The target was a helix-turn-helix domain-containing protein from Gammaproteobacteria.

Target sequence: MTESNLFELVQLIKSAAGDPSAMTDAIWEAGYRQPERTAEEAAQITIDTFLCCNSFDMPTEFWPRNYDSVLQNELMKAVGGEDGELLGADLKTIASNVINAGFSKEATNG

Starting minibinder sequence: SSSSKKLLKRGLELAEKFPGMPPEIIYFFLEIFQEIIPNLTEEEEEKIEKLIEEGKKGKGKSPKEVFLEVVKIFLKHEEKQ

Co-folded model of the target and the binder:
């Protein structure tokens, strides 16, 4: 249920002590995923992710290595906001943004 | 179709401009395009799958070389549709 997901997300975010990478890892390890994308959507988001990596001159060793890493990058964007504006925000606000980005656990049970 | 050609062209441009693109991403793109492009023949699919498999094993062709060869197959197929 969405209510139990929100509560769990708040606890996971709280445990990460304000570190967006730790938030992302905790949420991902707990099984939160976005709905499955169409092939066209998956290609598009992957292209956009790599264009962004290039525009910021990111060293290539830090580029996402595979599609799962592209999806984890989407989660990191959800916890930090587009320009990092959610860093330091209320934990419920961050958790709500993660849910609004489409992350849930319901696909894990079937 | 027009949208699959557009995505294929964008993927090709990305692979050509960014030599640091991870091999798993390159192969992911090829697998996605194989799914998007309709009516690939069994011959085309087998040829593509062999190229990808041999590339993953490091047998002579770099991921970029495999990408370019498979894209040629996709473009030739699209011309006949």
């Amino acid at each position: 249920m969405t209510e139990s997901n929100l509560f769990e997300l708040v606890q996971l975010i709280k445990s990460a002590a304000g570190d967006p990478s730790a938030m992302t890892d905790a949420i991902w390890e707990a099984g939160y995923r976005q709905p499955e994308r169409t092939a066209e959507e998956a290609a598009q988001i992957t292209i956009d992710t790599f264009l962004c990596c290039n525009s910021f001159d990111m060293p290539t060793e830090f580029w996402p290595r595979n599609y799962d890493s592209v999806l984890q990058n989407e989660l990191m964007k959800a916890v930090g906001g587009e320009d990092g504006e959610l860093l330091g925000a209320d934990l419920k606000t961050i958790a709500s943004n993660v849910i609004n980005a489409g992350f849930s656990k319901e696909a894990t049970n079937g | 179709s027009s949208s699959s050609k557009k995505l294929l062209k964008r993927g090709l441009e990305l692979a050509e401009k960014f030599p640091g693109m991870p091999p798993e991403i390159i192969y992911f793109f090829l697998e996605i395009f194989q799914e998007i492009i309709p009516n690939l023949t069994e011959e085309e699919e087998e040829k593509i799958e062999k190229l990808i498999e041999e590339g993953k094993k490091g047998k002579g062709k770099s991921p970029k070389e495999v990408f370019l060869e498979v894209v040629k197959i996709f473009l030739k197929h699209e011309e006949k549709q």

All structures and binding changes described here were predicted by computation, and none was measured.

The first round tested Phe28Leu in the binder's second helix, where the phenylalanine lay against target Ala42 and Tyr67. The modelled interface deteriorated sharply. The mutant could not be placed reliably on the target, suggesting that leucine was a poor substitute for the broad aromatic ring.

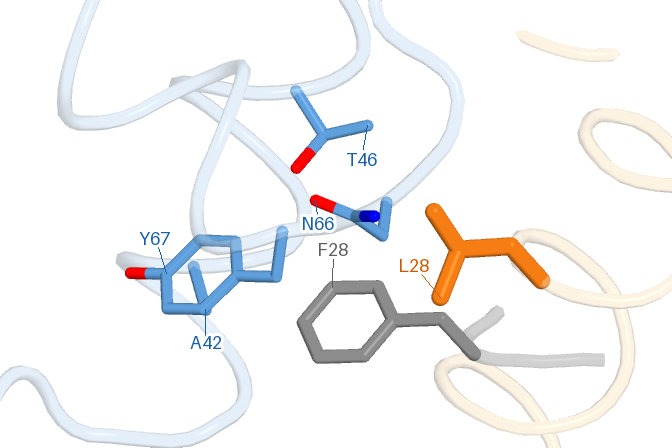
Phe28Leu near target Ala42 and Tyr67, with the old side chain gray, the new one orange and target residues blue. In every panel, a dashed line is a polar contact in that particular model; some don't hold up in repeat predictions, and the text doesn't count them.

Ile32Val shortened a side chain one helical turn further along, which touched target Ala39, Ala42 and Ala43. The modelled interface was essentially unchanged, and isoleucine was retained. Valine lost Ala42 but still reached the other two alanines, so the missing carbon seemed to matter little.

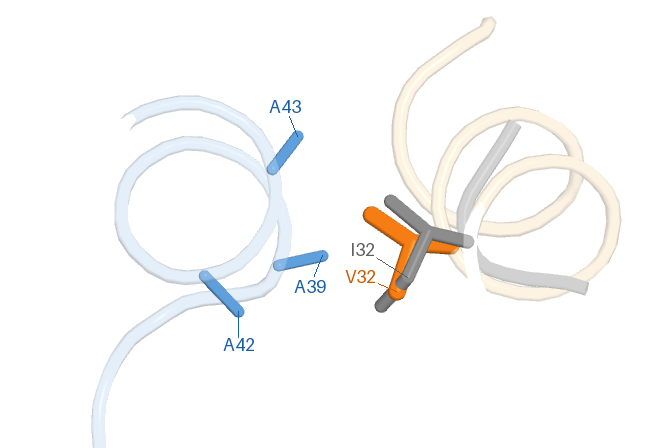
Ile32Val beside target Ala39, Ala42 and Ala43.

Glu24Ser replaced a glutamate near the start of the second helix that rested on target Asn66. This mutation made the modelled interface deteriorate, and no dependable binding arrangement emerged. The length of glutamate, its charge or both may have been needed.

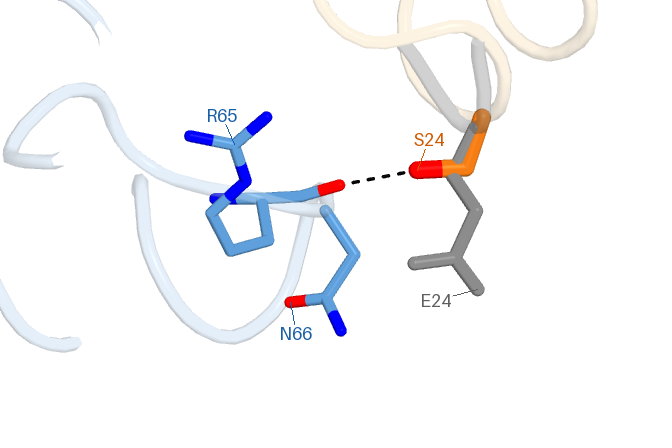
Glu24Ser near target Arg65 and Asn66.

In the loop between the binder's first two helices, Phe18Glu removed a ring that contacted target Leu51, Asn54 and Trp63. The modelled interface deteriorated, leaving the binder's placement uncertain. A carboxylate is costly to strip of water and probably suited this partly nonpolar patch poorly.

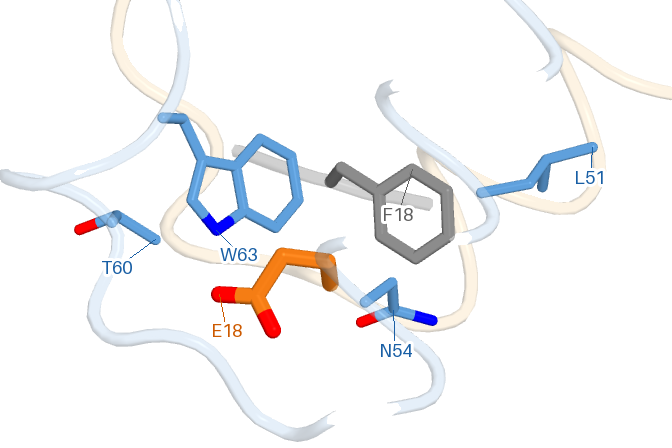
Phe18Glu among target Leu51, Asn54, Thr60 and Trp63.

Ile36Ala trimmed a second-helix residue that pressed against target Ala39 and Glu40. The modelled interface improved, and the mutant became the parent sequence. Alanine only grazed target Ala39, Glu40 and Ala43, but the binder shifted: its Leu7 exchanged target Glu40 for Ala43 and Gln44, and its Pro22 reached target Thr60. Removing bulk apparently let the helices settle more favorably, despite some lost loop contacts.

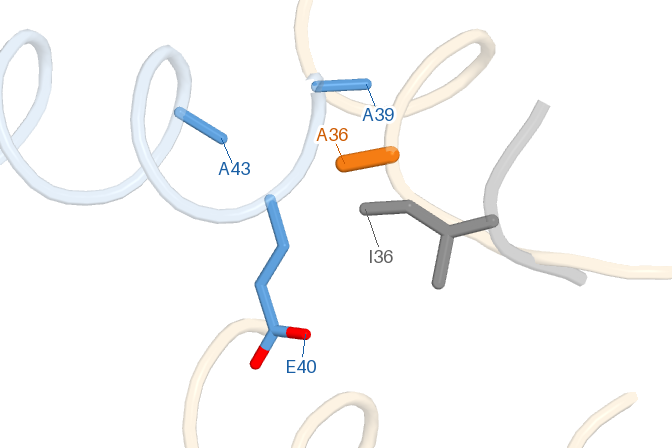
Ile36Ala facing target Ala39, Glu40 and Ala43.

Pro22Leu altered the loop proline that now touched target Thr60. The result was a deterioration of the modelled interface. Leucine contacted both Thr60 and Glu61, but binder Phe18 lost target Trp63 and binder Ile25 lost target Arg65, while other contacts formed nearby. Proline's rigid backbone may have held the loop in a more useful shape.

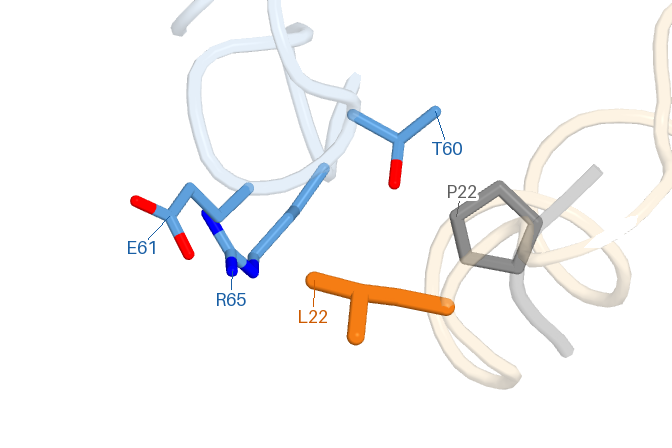
Pro22Leu near target Thr60, Glu61 and Arg65.

Glu24Arg reversed the charge of a residue that, in this parent sequence, formed a salt bridge with target Arg65. The modelled interface deteriorated markedly. The new arginine still lay against Arg65, so repulsion between neighboring positive charges had probably replaced an attraction.

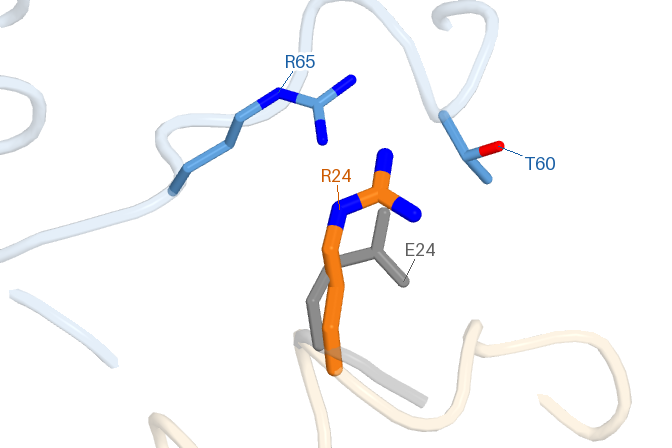
Glu24Arg with target Thr60 and Arg65.

Ile25Asp changed the adjacent helical residue, which nestled against target Phe50, Trp63 and Arg65. A large deterioration of the modelled interface followed, with no trustworthy bound structure. Even with an arginine nearby, the aromatic surface presumably favored a hydrocarbon side chain over a short, charged one.

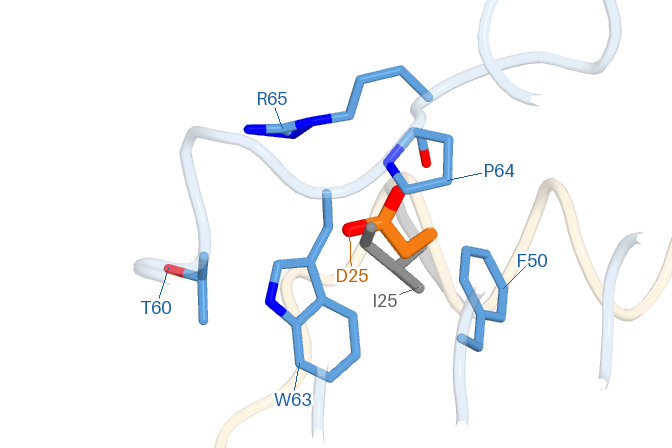
Ile25Asp beside target Phe50, Trp63 and Arg65.

Glu35Pro came late in the second helix, where glutamate only brushed target Ala39. Here the modelled interface improved, and the mutation joined Ile36Ala in the parent sequence. Proline made equally little contact, but binder Ile32 gained packing against target Thr46 and Tyr67. Since proline interrupts helical hydrogen bonding, it may have acted indirectly by reshaping this end of the helix.

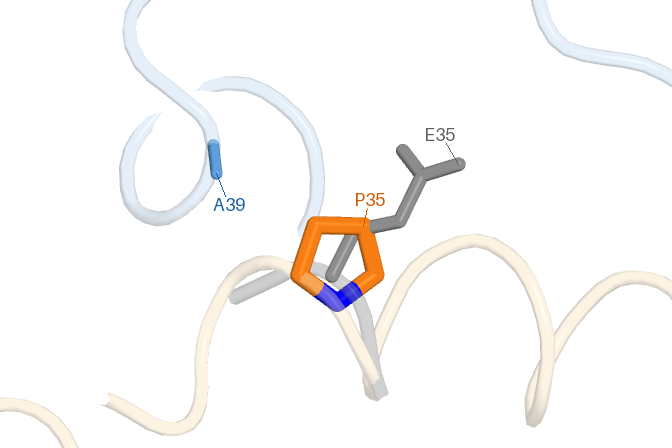
Glu35Pro near target Ala39.

Phe28Leu was then tried in the new parent sequence, where the ring was surrounded by target Thr46, Phe50, Pro64, Arg65, Asn66, Tyr67 and Val70. The modelled interface deteriorated severely. Leucine reached only Phe50 and Asn66, and binder Ile32 lost target Thr46. The smaller side chain appeared unable to fill the pocket.

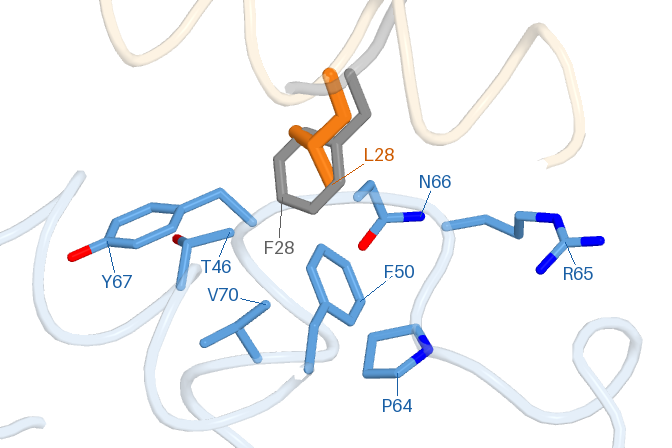
Phe28Leu amid target Thr46, Phe50, Asn66, Tyr67 and their neighbors.

Ile25Thr revisited the isoleucine that met target Phe50, Trp63 and Arg65. With threonine, the modelled interface deteriorated. Of those partners only Phe50 remained, although the binder's loop gained contacts with both aromatic residues. Threonine is branched like isoleucine, but it was probably too short and polar to cover the same surface.

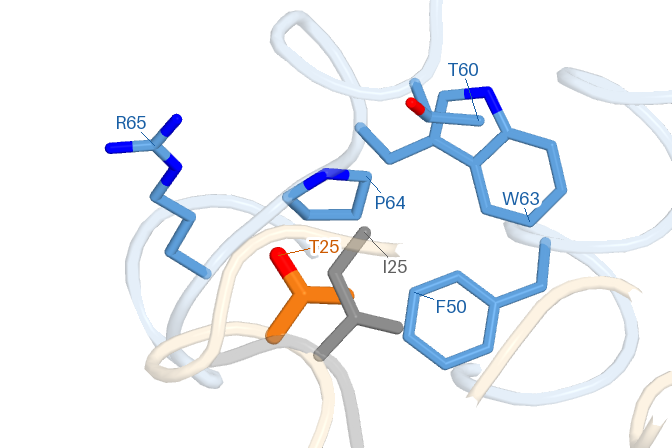
Ile25Thr facing target Phe50, Trp63 and Arg65.

In the first helix, Lys17Met replaced a lysine that scarcely reached target Asn54. The modelled interface held about level, and lysine stayed. Methionine packed against Asn54, and binder Leu14 gained target Ile47, but these added contacts brought no clear predicted benefit.

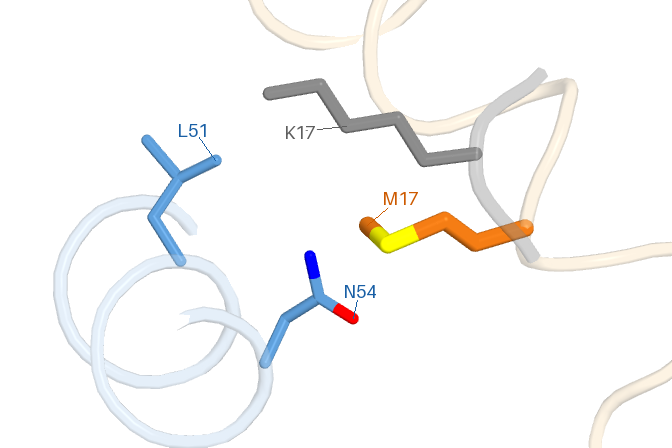
Lys17Met near target Leu51 and Asn54.

Phe18Asn exchanged the loop phenylalanine, then resting on target Asn54 and Trp63, for a small amide. The modelled interface improved, so the mutation was carried forward. Asparagine formed a hydrogen bond to Asn54 and packed against Thr60 and Trp63. Binder Leu14 and Met21 also gained target Asn54 and Trp63, respectively. A neutral amide plausibly supplied a polar partner without the cost of burying a charge, although the earlier glutamate had been tested in a different parent sequence.

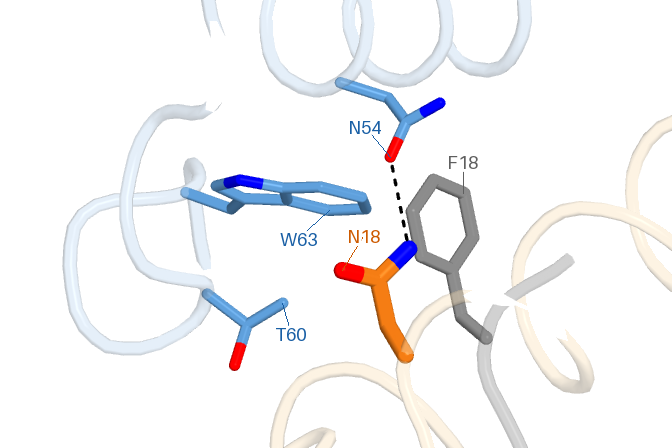
Phe18Asn beside target Asn54, Thr60 and Trp63.

Phe33Leu removed a second-helix ring that leaned on target Ala43. Little changed in the modelled interface, and the parent sequence was kept. Leucine merely skimmed Ala43 and Ile47, and binder Ala36 lost target Ala39. Binder Leu7, however, picked up target Ala43, which perhaps compensated.

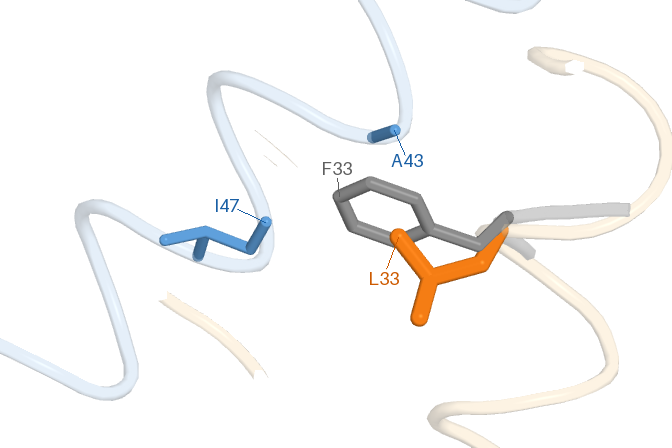
Phe33Leu near target Ala43 and Ile47.

The next round, Ile25Ser, put a small hydroxyl-bearing residue where isoleucine contacted target Phe50, Trp63 and Arg65. The modelled interface deteriorated greatly. Serine kept Phe50 and made a hydrogen bond to the backbone of target Pro64, but it lost Trp63 and Arg65, and binder Asn18 lost target Thr60. Neither that bond nor a salt bridge from binder Arg10 to target Asp48 seemed to repay the missing nonpolar packing.

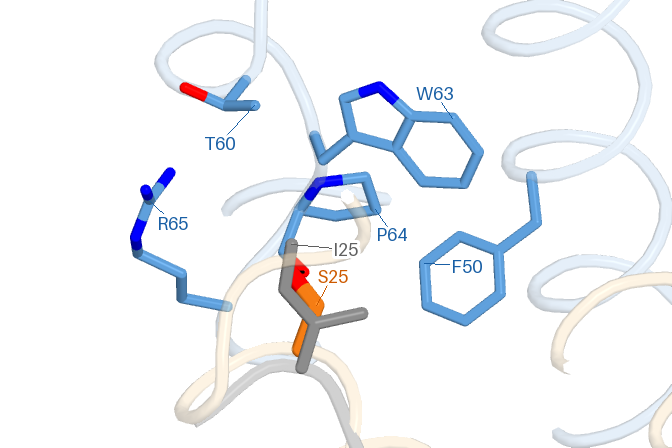
Ile25Ser with target Phe50, Trp63, Pro64 and Arg65.

Phe28Leu was repeated with Asn18 in place, the ring again lying among target Thr46, Phe50, Val70 and the stretch from Pro64 to Tyr67. The modelled interface deteriorated. Leucine held Thr46, Phe50, Asn66 and Tyr67 this time but missed Pro64, Arg65 and Val70, again pointing to an incompletely filled pocket.

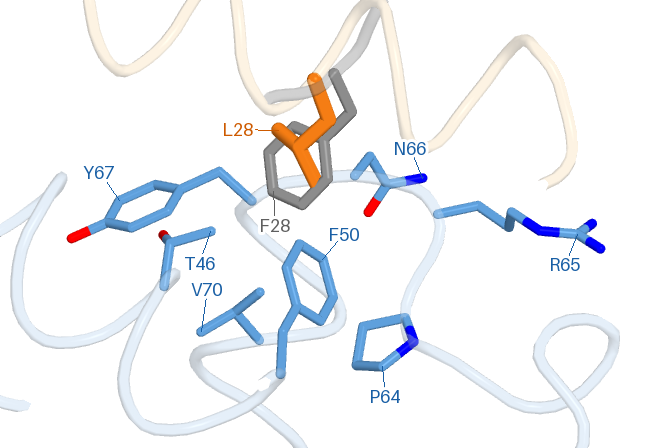
Phe28Leu with target Thr46, Phe50, Pro64 to Tyr67, and Val70.

Phe28Met substituted a flexible, sulfur-containing chain for the same ring in the same pocket. Relative to the parent sequence, the modelled interface deteriorated. Methionine touched only target Phe50 and Asn66, while binder Ile32 traded target Ala42 and Thr46 for Ala43. Hydrophobicity alone was apparently insufficient without the ring's size and flat shape.

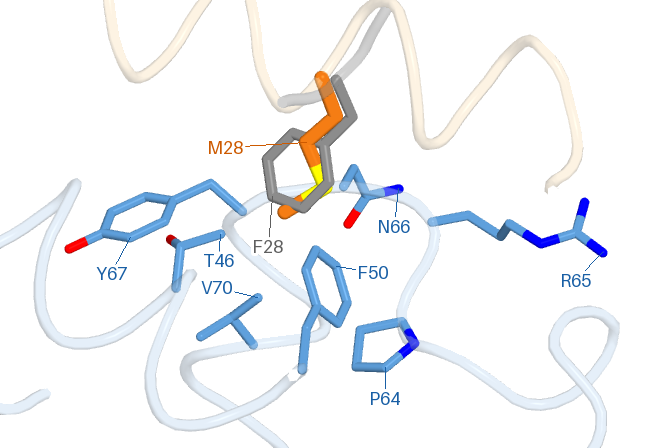
Phe28Met amid target Thr46, Phe50, Asn66, Tyr67 and their neighbors.

The best design overall combined Phe18Asn, Glu35Pro and Ile36Ala. Its modelled interface was greatly improved over that of the starting binder and was predicted with confidence.

Final sequence: SSSSKKLLKRGLELAEKNPGMPPEIIYFFLEIFQPAIPNLTEEEEEKIEKLIEEGKKGKGKSPKEVFLEVVKIFLKHEEKQ

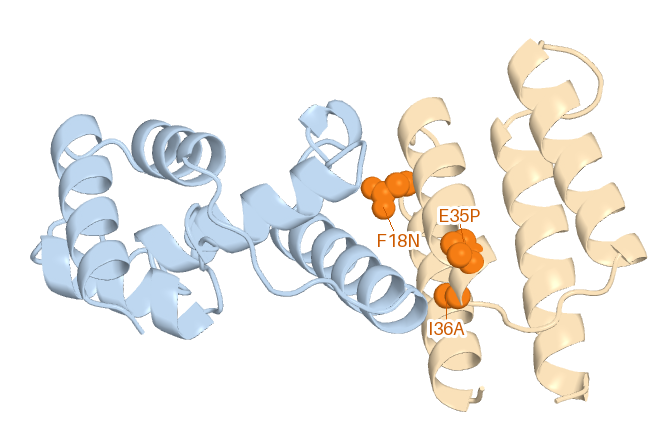
The final complex, with the target pale blue, the binder pale orange and the side chains from Phe18Asn, Glu35Pro and Ile36Ala as orange spheres.

For this target, the predictions favored a nonpolar binding face centered on binder positions 25 and 28. Position 28 did best with phenylalanine, which spanned the pocket around target Phe50 and Tyr67, and position 25 with hydrophobic isoleucine against target Phe50, Trp63 and Arg65. Binder Leu7, Leu14 and Phe29 extended this face over target Ile47, though they were never varied. Binder positions 32 and 33 tolerated somewhat smaller nonpolar residues when tested.

Around that core, the predictions preferred glutamate at binder position 24 opposite target Arg65, proline at 22 in the loop, and a neutral amide at 18 able to hydrogen-bond with target Asn54. Near target Ala39, they favored proline at 35 and a small side chain at 36, probably for their effects on how the binder sat. The changes to avoid, by the same predictions, were leucine or methionine at 28, short polar or charged residues at 25, loss or reversal of the charge at 24, leucine at 22 and glutamate at 18.